# Substitutions in an antibody Fv against tubulin-specific chaperone A

The surface in question is a stretch of helices on tubulin-specific chaperone A from Dimargaritaceae. It is largely polar, with arginines and lysines set among acidic residues, and it also carries tyrosines and a scattering of aliphatic side chains. The binder is an antibody Fv, made of a heavy and a light variable domain.

Target sequence: MSLRDLTIKTNTLKRVLNDEQYYLKEAASQRTHIDKLRADGADEYVIRKQVEVLDETLNMLPDSKKRIAKAVEDLKTLMDTHPTTFKGSQELKKAQDVLGSINYDA

Starting design: VH: EVQLVESGAEVKKPGSSVKVSCKASGGTFSDHGVTWVRQAPGQGLEWVGGFNPIYGRINYAQKFQGRVTITADESTSTAYMELTSLTSEDTAVYYCARDSEGDLYALGPWGQGTLVTVSS VL: DIQLTQSPSSLSASVGDRVTITCQASQDVIGFLNWYQQKPGKAPNLLIYDADILETGVPSRFRGSGSGTDFTFTISSLQPEDIATYYCQQDGYYTPTFGQGTRLEIK

Structure prediction before any mutation:
């Protein structure tokens, strides 16, 4: 096991966290667009199509949560099975910082 | 160690369809995404579409929407790309690729490429 | 779609030279930028993913850096086997796209 493995798992976690943020941001933008269409009196068919787009975005979120949980587990397992291997490294500090950001939200 | 082996070259007439296969050996597709990228002669790389088994979703580039279908058979570890209504502009080498172990979307192993030639 | 523009489109360099290729994205891709090497007649080969992580088995003379919209790929000491075309690729939420490629030749 190497500092490269720690970096990879840390960046995997960062990636899946960013993916979730993109889906949340996209859903919020789509909701705002739908609200504007309704306020402007747009055709019901147009509104329905935009709701379908929103639903597709929302359907990404359950799988995003599973990917985050797995990435956290993989990173923690690596750190727990090698308690002294990475000591003092910048890579370990980065991993701890990313994990700390998640624990605050839980 | 994972190798992707694609089906053989094809010569097709305009208006017909082609189905390219991509078989994984030394591993599977079950936890990995499959992506199709093409390269016309002397040109750069162009993304066609991708299958991501984690999300259960397939995305296609807009220019291929309605003409391309990507499927997979987990029991044989084989992915397929079918392209219909072929024109001479579809002449290209078609590559399959799998995501890398360390990133969900970076393309790790690539197939050897399948030349599809569309001519009348 | 996010457009990626590589610079230069081609270059010639001598063995042992430091080679630098840039990739500029039309929108912020954070660090979701990959680099591929393609030798003539061969499939592309992943060198670097997530801007700066070397794929397994890739020689340490290859390096990536950058974030946001501006990314750099460097070969610290050019070797004869590095003759290839190099592509950047973004793989964010939007449709993945490739740069136009940079052809590298040895003088």
């Amino acid at each position: 096991m190497s500092l490269r493995d720690l970096t990879i798992k840390t960046n995997t976690l960062k990636r899946v966290l960013n993916d979730e943020q993109y889906y949340l941001k996209e859903a919020a933008s789509q909701r705002t667009h739908i609200d504007k269409l309704r306020a402007d009196g747009a055709d019901e068919y147009v509104i329905r199509k935009q709701v379908e787009v929103l639903d597709e975005t929302l359907n990404m979120l359950p799988d995003s949560k599973k990917r985050i949980a797995k990435a956290v587990e993989d990173l923690k397992t690596l750190m727990d099975t090698h308690p002294t291997t990475f000591k003092g490294s910048q890579e370990l500090k980065k991993a701890q910082d990313v994990l700390g950001s998640i624990n605050y939200d839980a | 160690e994972v190798q992707l082996v694609e089906s053989g070259a094809e010569v097709k007439k305009p208006g017909s369809s082609v189905k390219v296969s991509c078989k994984a050996s030394g591993g599977t597709f079950s936890d990995h995404g499959v992506t199709w990228v093409r390269q016309a002669p002397g040109q750069g790389l162009e993304w066609v579409g991708g299958f991501n088994p984690i999300y259960g979703r397939i995305n296609y580039a807009q220019k291929f929407q309605g003409r391309v279908t990507i499927t997979a058979d987990e029991s044989t570890s084989t992915a397929y790309m079918e392209l219909t209504s072929l024109t001479s502009e579809d002449t290209a080498v078609y590559y399959c690729a799998r995501d890398s172990e360390g990133d969900l979307y970076a393309l790790g192993p690539w197939g050897q490429g399948t030349l599809v030639t569309v001519s009348s | 779609d996010i457009q990626l523009t590589q610079s230069p489109s081609s270059l010639s360099a001598s063995v042992g030279d430091r080679v630098t290729i840039t990739c500029q994205a039309s929108q912020d891709v954070i660090g979701f930028l990959n680099w591929y090497q393609q030798k003539p007649g061969k499939a592309p080969n992943l060198l670097i993913y997530d801007a700066d992580i070397l794929e397994t088995g890739v020689p340490s003379r290859f390096r990536g850096s950058g974030s946001g919209t501006d990314f750099t790929f460097t070969i610290s000491s050019l070797q004869p086997e590095d003759i290839a075309t190099y592509y950047c690729q973004q793989d964010g939420y939007y449709t993945p796209t490739f740069g136009q490629g940079t052809r590298l030749e040895i003088k």

Every structure and every effect on binding described here is computed, and none is measured. Residues are numbered sequentially along each chain, not by an antibody numbering scheme. Binder residues are labelled heavy or light, and all others belong to the target. Each variant is built on the running best and compared with it, beginning with the starting design.

## Variant 1: light I30P and Y49T

With light I30P in CDR-L1 and light Y49T in the framework, computed binding stays about the same. Proline restricts the loop backbone, and threonine keeps a hydroxyl while giving up the aromatic ring. Neither the starting design nor this variant settles into a reliable position on the target, so there are no contacts to compare. The starting design remains the running best.

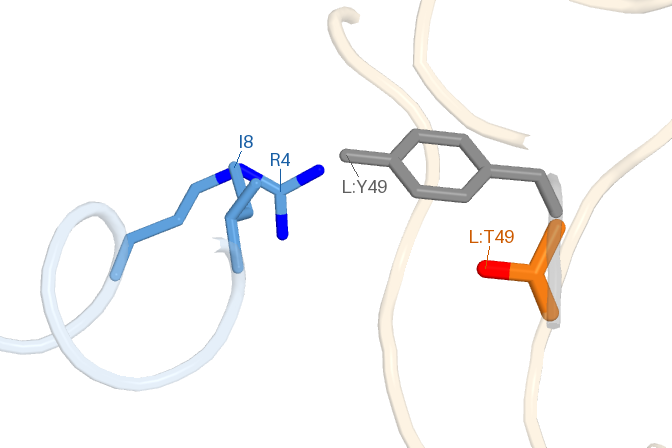
Light Y49T near target R4 and I8, with the old side chain gray, the new one orange and target residues blue. Here and below, any dashes link polar atoms that lie close in one sampled model; the text counts only contacts that most of the models share.

## Variant 2: heavy L104P, light D91N and Y93G

Combining heavy L104P with light D91N and Y93G has a roughly neutral predicted effect. The substitutions constrain CDR-H3 and take a negative charge and a ring out of CDR-L3. The Fv's placement is still uncertain, and none of them is kept.

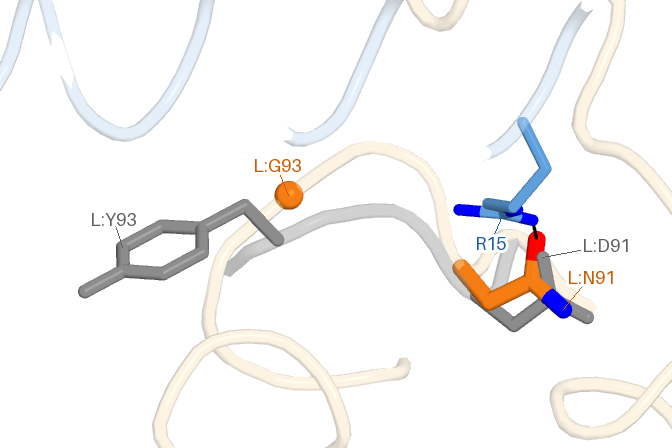
Light D91N and Y93G with target R15, the old binder superposed on the new pose.

## Variant 3: heavy Y105F, light L54W

Heavy Y105F and light L54W leave the modelled interaction essentially unchanged. CDR-H3 loses a hydroxyl and CDR-L2 gains a bulky indole, but the added hydrophobic character brings no defined binding mode. Both are dropped.

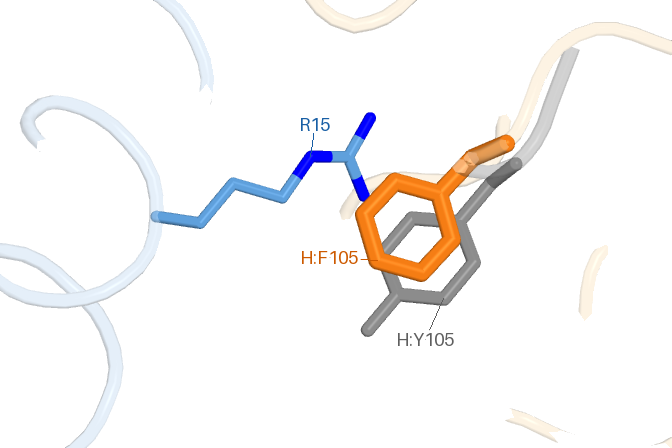
Heavy Y105F with target R15, the old binder superposed on the new pose.

## Variant 4: light E55H and Y93G

For light E55H with light Y93G, the predicted effect is again neutral. Histidine replaces an acid in CDR-L2, and glycine gives CDR-L3 more backbone freedom. The model still cannot place the Fv with confidence, and the starting design stays.

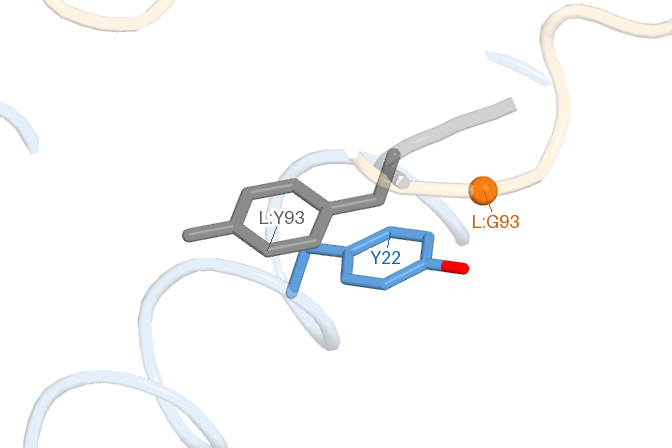
Light Y93G with target Y22, the old binder superposed on the new pose.

## Variant 5: heavy Y105S, light I30V and E55W

Heavy Y105S, light I30V and light E55W together leave computed binding about level. Side chains shrink in CDR-H3 and CDR-L1, while an acid in CDR-L2 becomes a large aromatic. Without a dependable pose, this says little about whether the tyrosine ring matters. The variant is set aside.

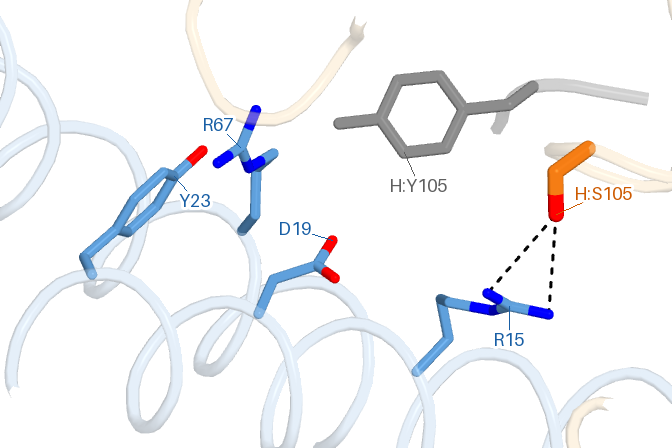
Heavy Y105S with target R15, D19, Y23 and R67.

## Variant 6: heavy Y55W, light D50Q and E55S

The modelled interaction holds about steady with heavy Y55W, light D50Q and light E55S. The aromatic in CDR-H2 grows, and CDR-L2 loses negative charge. The docking remains unresolved, and nothing is carried forward.

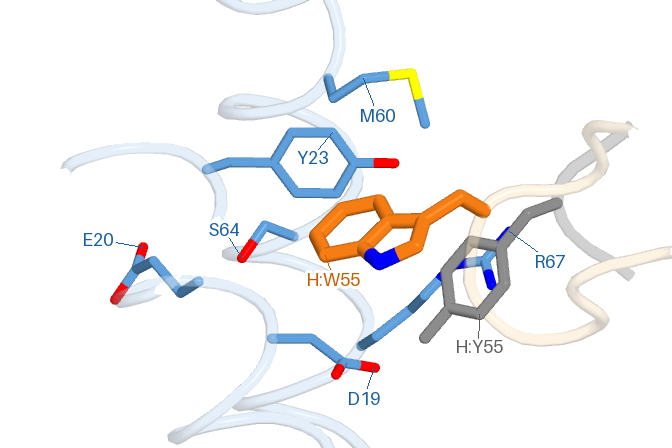
Heavy Y55W with target D19, E20, Y23, M60, S64 and R67, the old binder superposed on the new pose.

## Variant 7: heavy Y55E, light D52L

With heavy Y55E and light D52L, computed binding goes down. An aromatic in CDR-H2 becomes an acid, and an acid in CDR-L2 becomes hydrophobic. Neither design has trustworthy contacts that could explain the drop, and it cannot be assigned to either substitution. The starting design remains the running best.

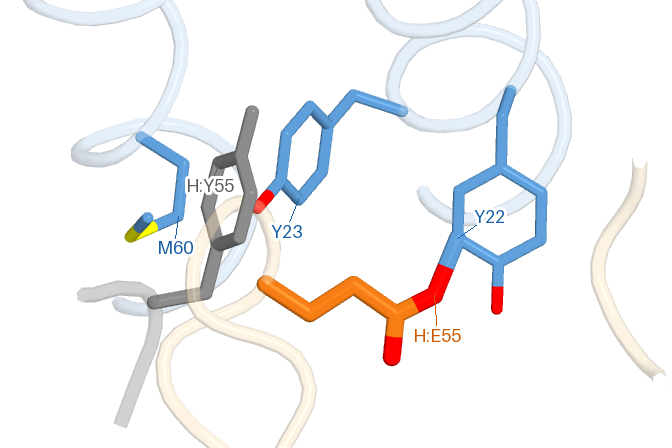
Heavy Y55E with target Y22, Y23 and M60, the old binder superposed on the new pose.

## Variant 8: heavy G102K, light F32N and L54I

Heavy G102K, light F32N and light L54I make little difference to predicted binding. They add a positive charge to CDR-H3, swap a CDR-L1 ring for an amide and shift a branch point in CDR-L2. No clear pose emerges, and they are discarded.

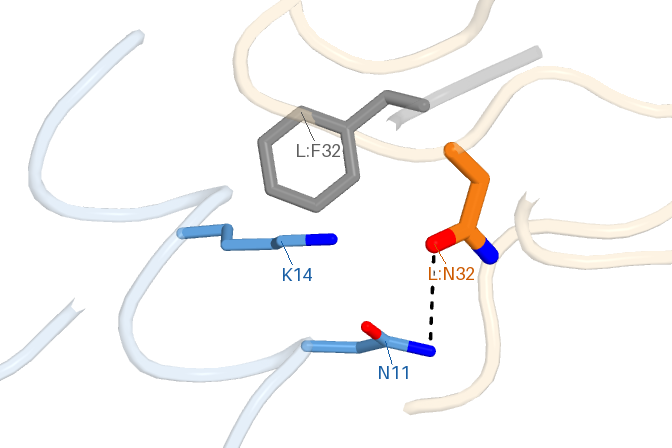
Light F32N with target N11 and K14, the old binder superposed on the new pose.

## Variant 9: heavy R57K, light I53L

The predicted effect of heavy R57K with light I53L is neutral. Both are conservative, preserving a positive charge in CDR-H2 and an aliphatic side chain in CDR-L2. The Fv's position stays uncertain, and the running best is unchanged.

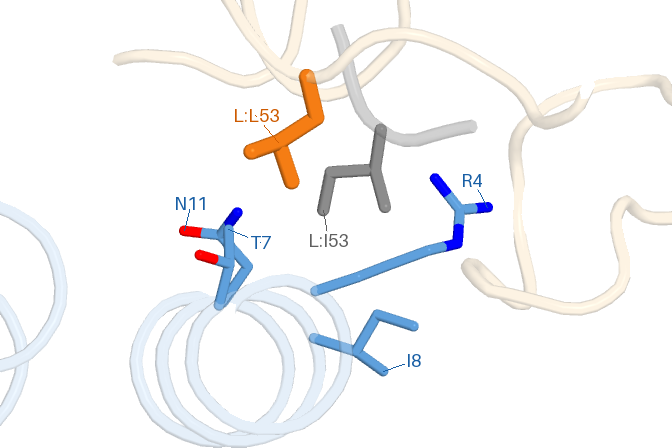
Light I53L with target R4, T7, I8 and N11.

## Variant 10: heavy D103E and L104N, light I30N

With heavy D103E, heavy L104N and light I30N, the modelled interaction gets far stronger. The Fv now takes up a defined pose. In CDR-H3, heavy E103 packs against T12, R15 and V16, makes a backbone hydrogen bond with R15 and forms a salt bridge with R67. Glutamate is one methylene longer than aspartate, which may help it lie along the helix and reach the arginine, despite the like charge of nearby D19.

In CDR-L1, light N30 hydrogen-bonds to N18, something an isoleucine side chain cannot do. Heavy N104 has no consistent target contact, though it could influence the loop's shape. The credit belongs to the set, and all three substitutions enter the new running best.

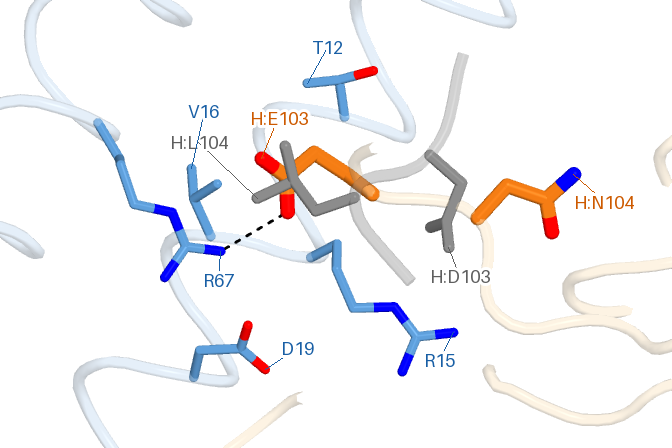
Heavy D103E and L104N with target T12, R15, V16, D19 and R67.

## Variant 11: heavy I54L, light T56N and D91N

Heavy I54L, light T56N and light D91N leave computed binding about where it is. In CDR-H2, heavy L54 keeps the isoleucine's contacts with Y22 and Y23 and adds packing against D19. In CDR-L2, light N56 hydrogen-bonds to R4, which the threonine only grazes. In CDR-L3, light N91 retains the backbone hydrogen bond with R15, but the aspartate's salt bridge becomes an ordinary hydrogen bond.

Elsewhere, heavy N104 gains a backbone hydrogen bond with R15, and light Y93 loses its hydrogen bond to N18. Gains and losses plausibly cancel, and the substitutions are not kept.

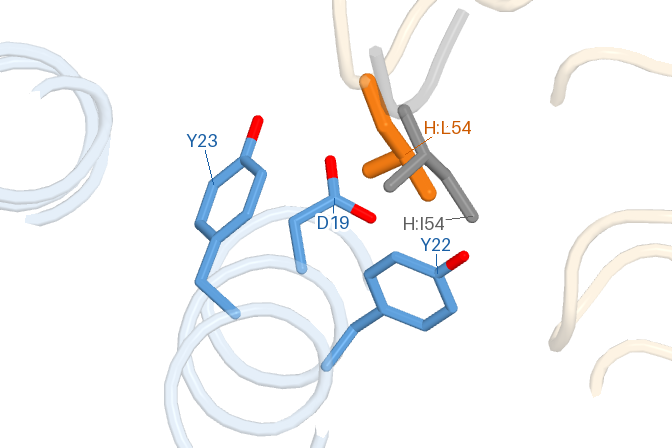
Heavy I54L with target D19, Y22 and Y23.

## Variant 12: light D52E and G92S

Light D52E with light G92S has a positive predicted effect. In CDR-L2, the longer acid preserves the salt bridge with K94. In CDR-L3, light S92 only brushes N18, where the glycine makes a backbone hydrogen bond.

The heavy chain's contacts shift too. Heavy Y55 gains packing against D19 and M60, while heavy I54 loses its Y22 packing and its backbone hydrogen bond with Y23, and heavy E103 stops packing against R15. The substituted residues' own contacts do not explain the gain, which may come from a reseating of the Fv. This variant becomes the running best.

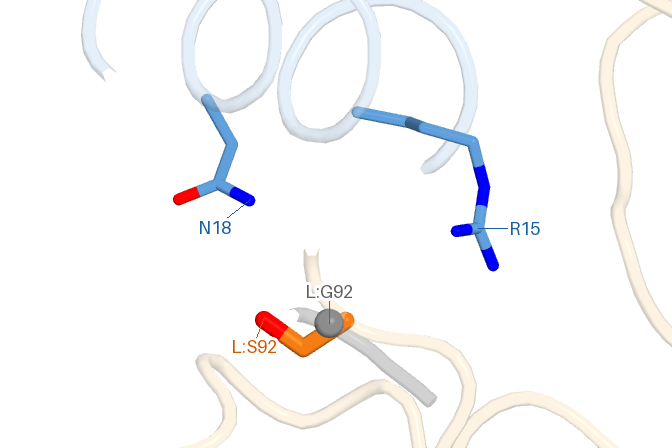
Light G92S with target R15 and N18.

## Variant 13: light I53L and P96W

Computed binding goes up with light I53L and light P96W. In CDR-L2, leucine keeps the packing against T7 but gives up I8. Light position 96, in CDR-L3, has no lasting target contact as either proline or tryptophan.

Light Y49 gains a hydrogen bond to R4, and light S92 gains one to N18. Packing is lost between heavy Y55 and M60, heavy E103 and T12, and light D50 and N11. The new polar contacts may outweigh those losses. Light I53L also appears in the neutral variant 9, but with a different partner and no settled pose, so its own contribution is unknown. Both substitutions join the running best.

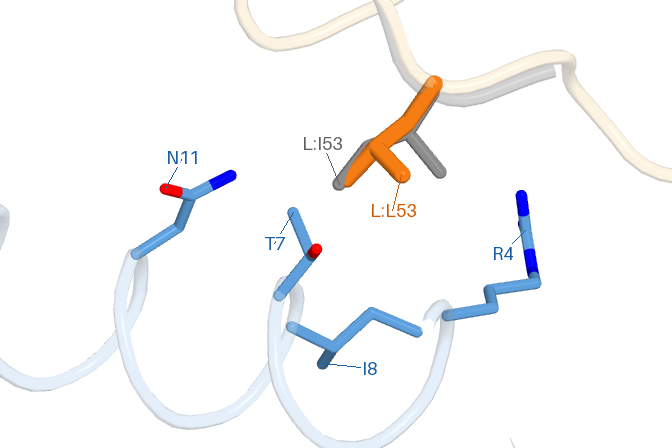
Light I53L with target R4, T7, I8 and N11.

## Variant 14: light N30D and F32R

Light N30D and light F32R make the modelled interaction far weaker. In the running best, light N30 makes a backbone hydrogen bond with K14, and light F32 lies against K14, R15 and N18. The new aspartate barely reaches K14 and N18. The new arginine forms a salt bridge with D19 and still packs against R15, but it puts a positive charge beside that positive residue. Light S92 also loses its backbone hydrogen bond with N18.

A neutral ring can rest on the hydrocarbon stems of lysine and arginine without repulsion, so its loss is a plausible cause, though the two CDR-L1 substitutions are not tested separately. Both are rejected.

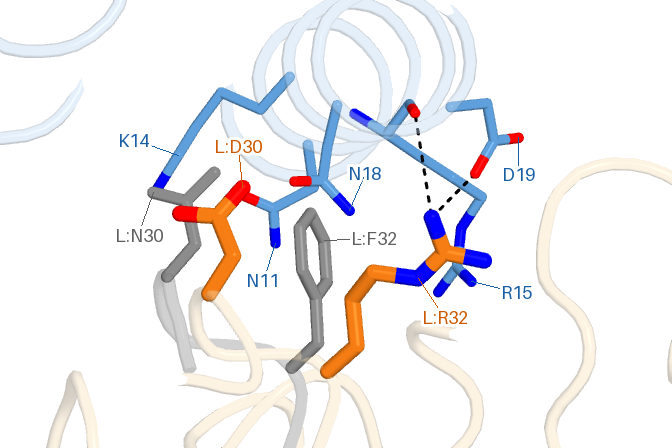
Light F32R and N30D with target N11, K14, R15, N18 and D19.

## Variant 15: light Y93G and T95P

For light Y93G with light T95P, the predicted effect is positive. Glycine gives up most of the tyrosine's contact with Y22, and light position 95 has no persistent target contact before or after. The gains appear in the heavy chain: heavy I54 makes a backbone hydrogen bond with R67, heavy Y55 regains M60, and heavy E103 regains T12.

A flexible glycine and a rigid proline may reshape CDR-L3 so that the heavy loops sit better. Light Y93G is also part of the neutral variants 2 and 4, so any benefit may depend on the proline or on an established pose. Both substitutions are kept.

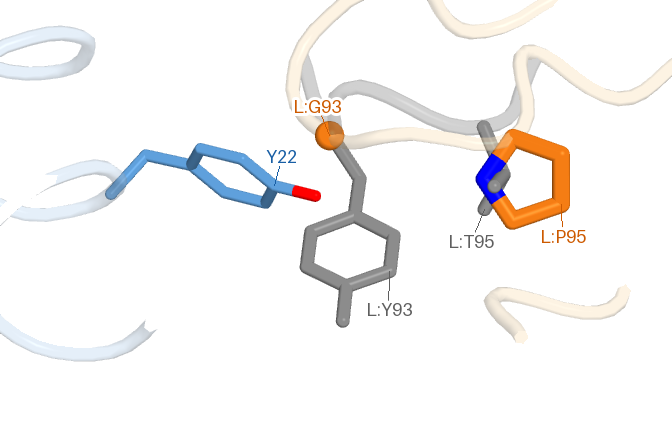
Light Y93G and T95P with target Y22.

## The overall best design

Variant 15 is the best overall, with a confidently modelled interface and computed binding far above the start. It carries heavy D103E and L104N, and light I30N, D52E, I53L, G92S, Y93G, T95P and P96W.

Final design: VH: EVQLVESGAEVKKPGSSVKVSCKASGGTFSDHGVTWVRQAPGQGLEWVGGFNPIYGRINYAQKFQGRVTITADESTSTAYMELTSLTSEDTAVYYCARDSEGENYALGPWGQGTLVTVSS VL: DIQLTQSPSSLSASVGDRVTITCQASQDVNGFLNWYQQKPGKAPNLLIYDAELLETGVPSRFRGSGSGTDFTFTISSLQPEDIATYYCQQDSGYPWTFGQGTRLEIK

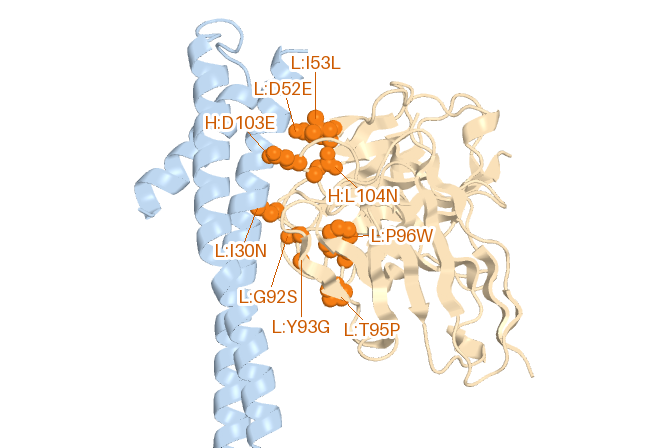
The whole final complex, with the target pale blue, the binder pale orange and side chains that differ from the start as orange spheres.

## What this target wants from a binder

The predictions favor acids and neutral rings around target R15. Light D50 and D91 form salt bridges with it, light F32 covers K14, R15 and N18, and heavy Y105 packs against R15 and D19 while hydrogen-bonding to D19. Glutamate at heavy 103, which ends up against T12, belongs to the set that first gives a defined pose.

Further along, the modelled interface uses an aromatic at heavy 55 against D19, Y23, M60 and R67, an aliphatic at heavy 54 against R67, and a positive heavy R57 that pairs with E26 and hydrogen-bonds to T57. Light Y94 packs against Y22, and light S92 makes a backbone hydrogen bond with N18. Near the target's N-terminus, light L53 rests on T7, while light Y49 and the backbone contact at light L54 hold R4. Many of these residues are inherited from the start, so their roles are inferred from contacts.

The predictions argue most strongly against charging light 30 and 32 together, which brings an arginine next to R15. More tentatively, they disfavor an acid at heavy 55 combined with leucine at light 52. They favor keeping the aromatic and acidic contacts while exploring nearby loop positions, including ones that hardly touch the target.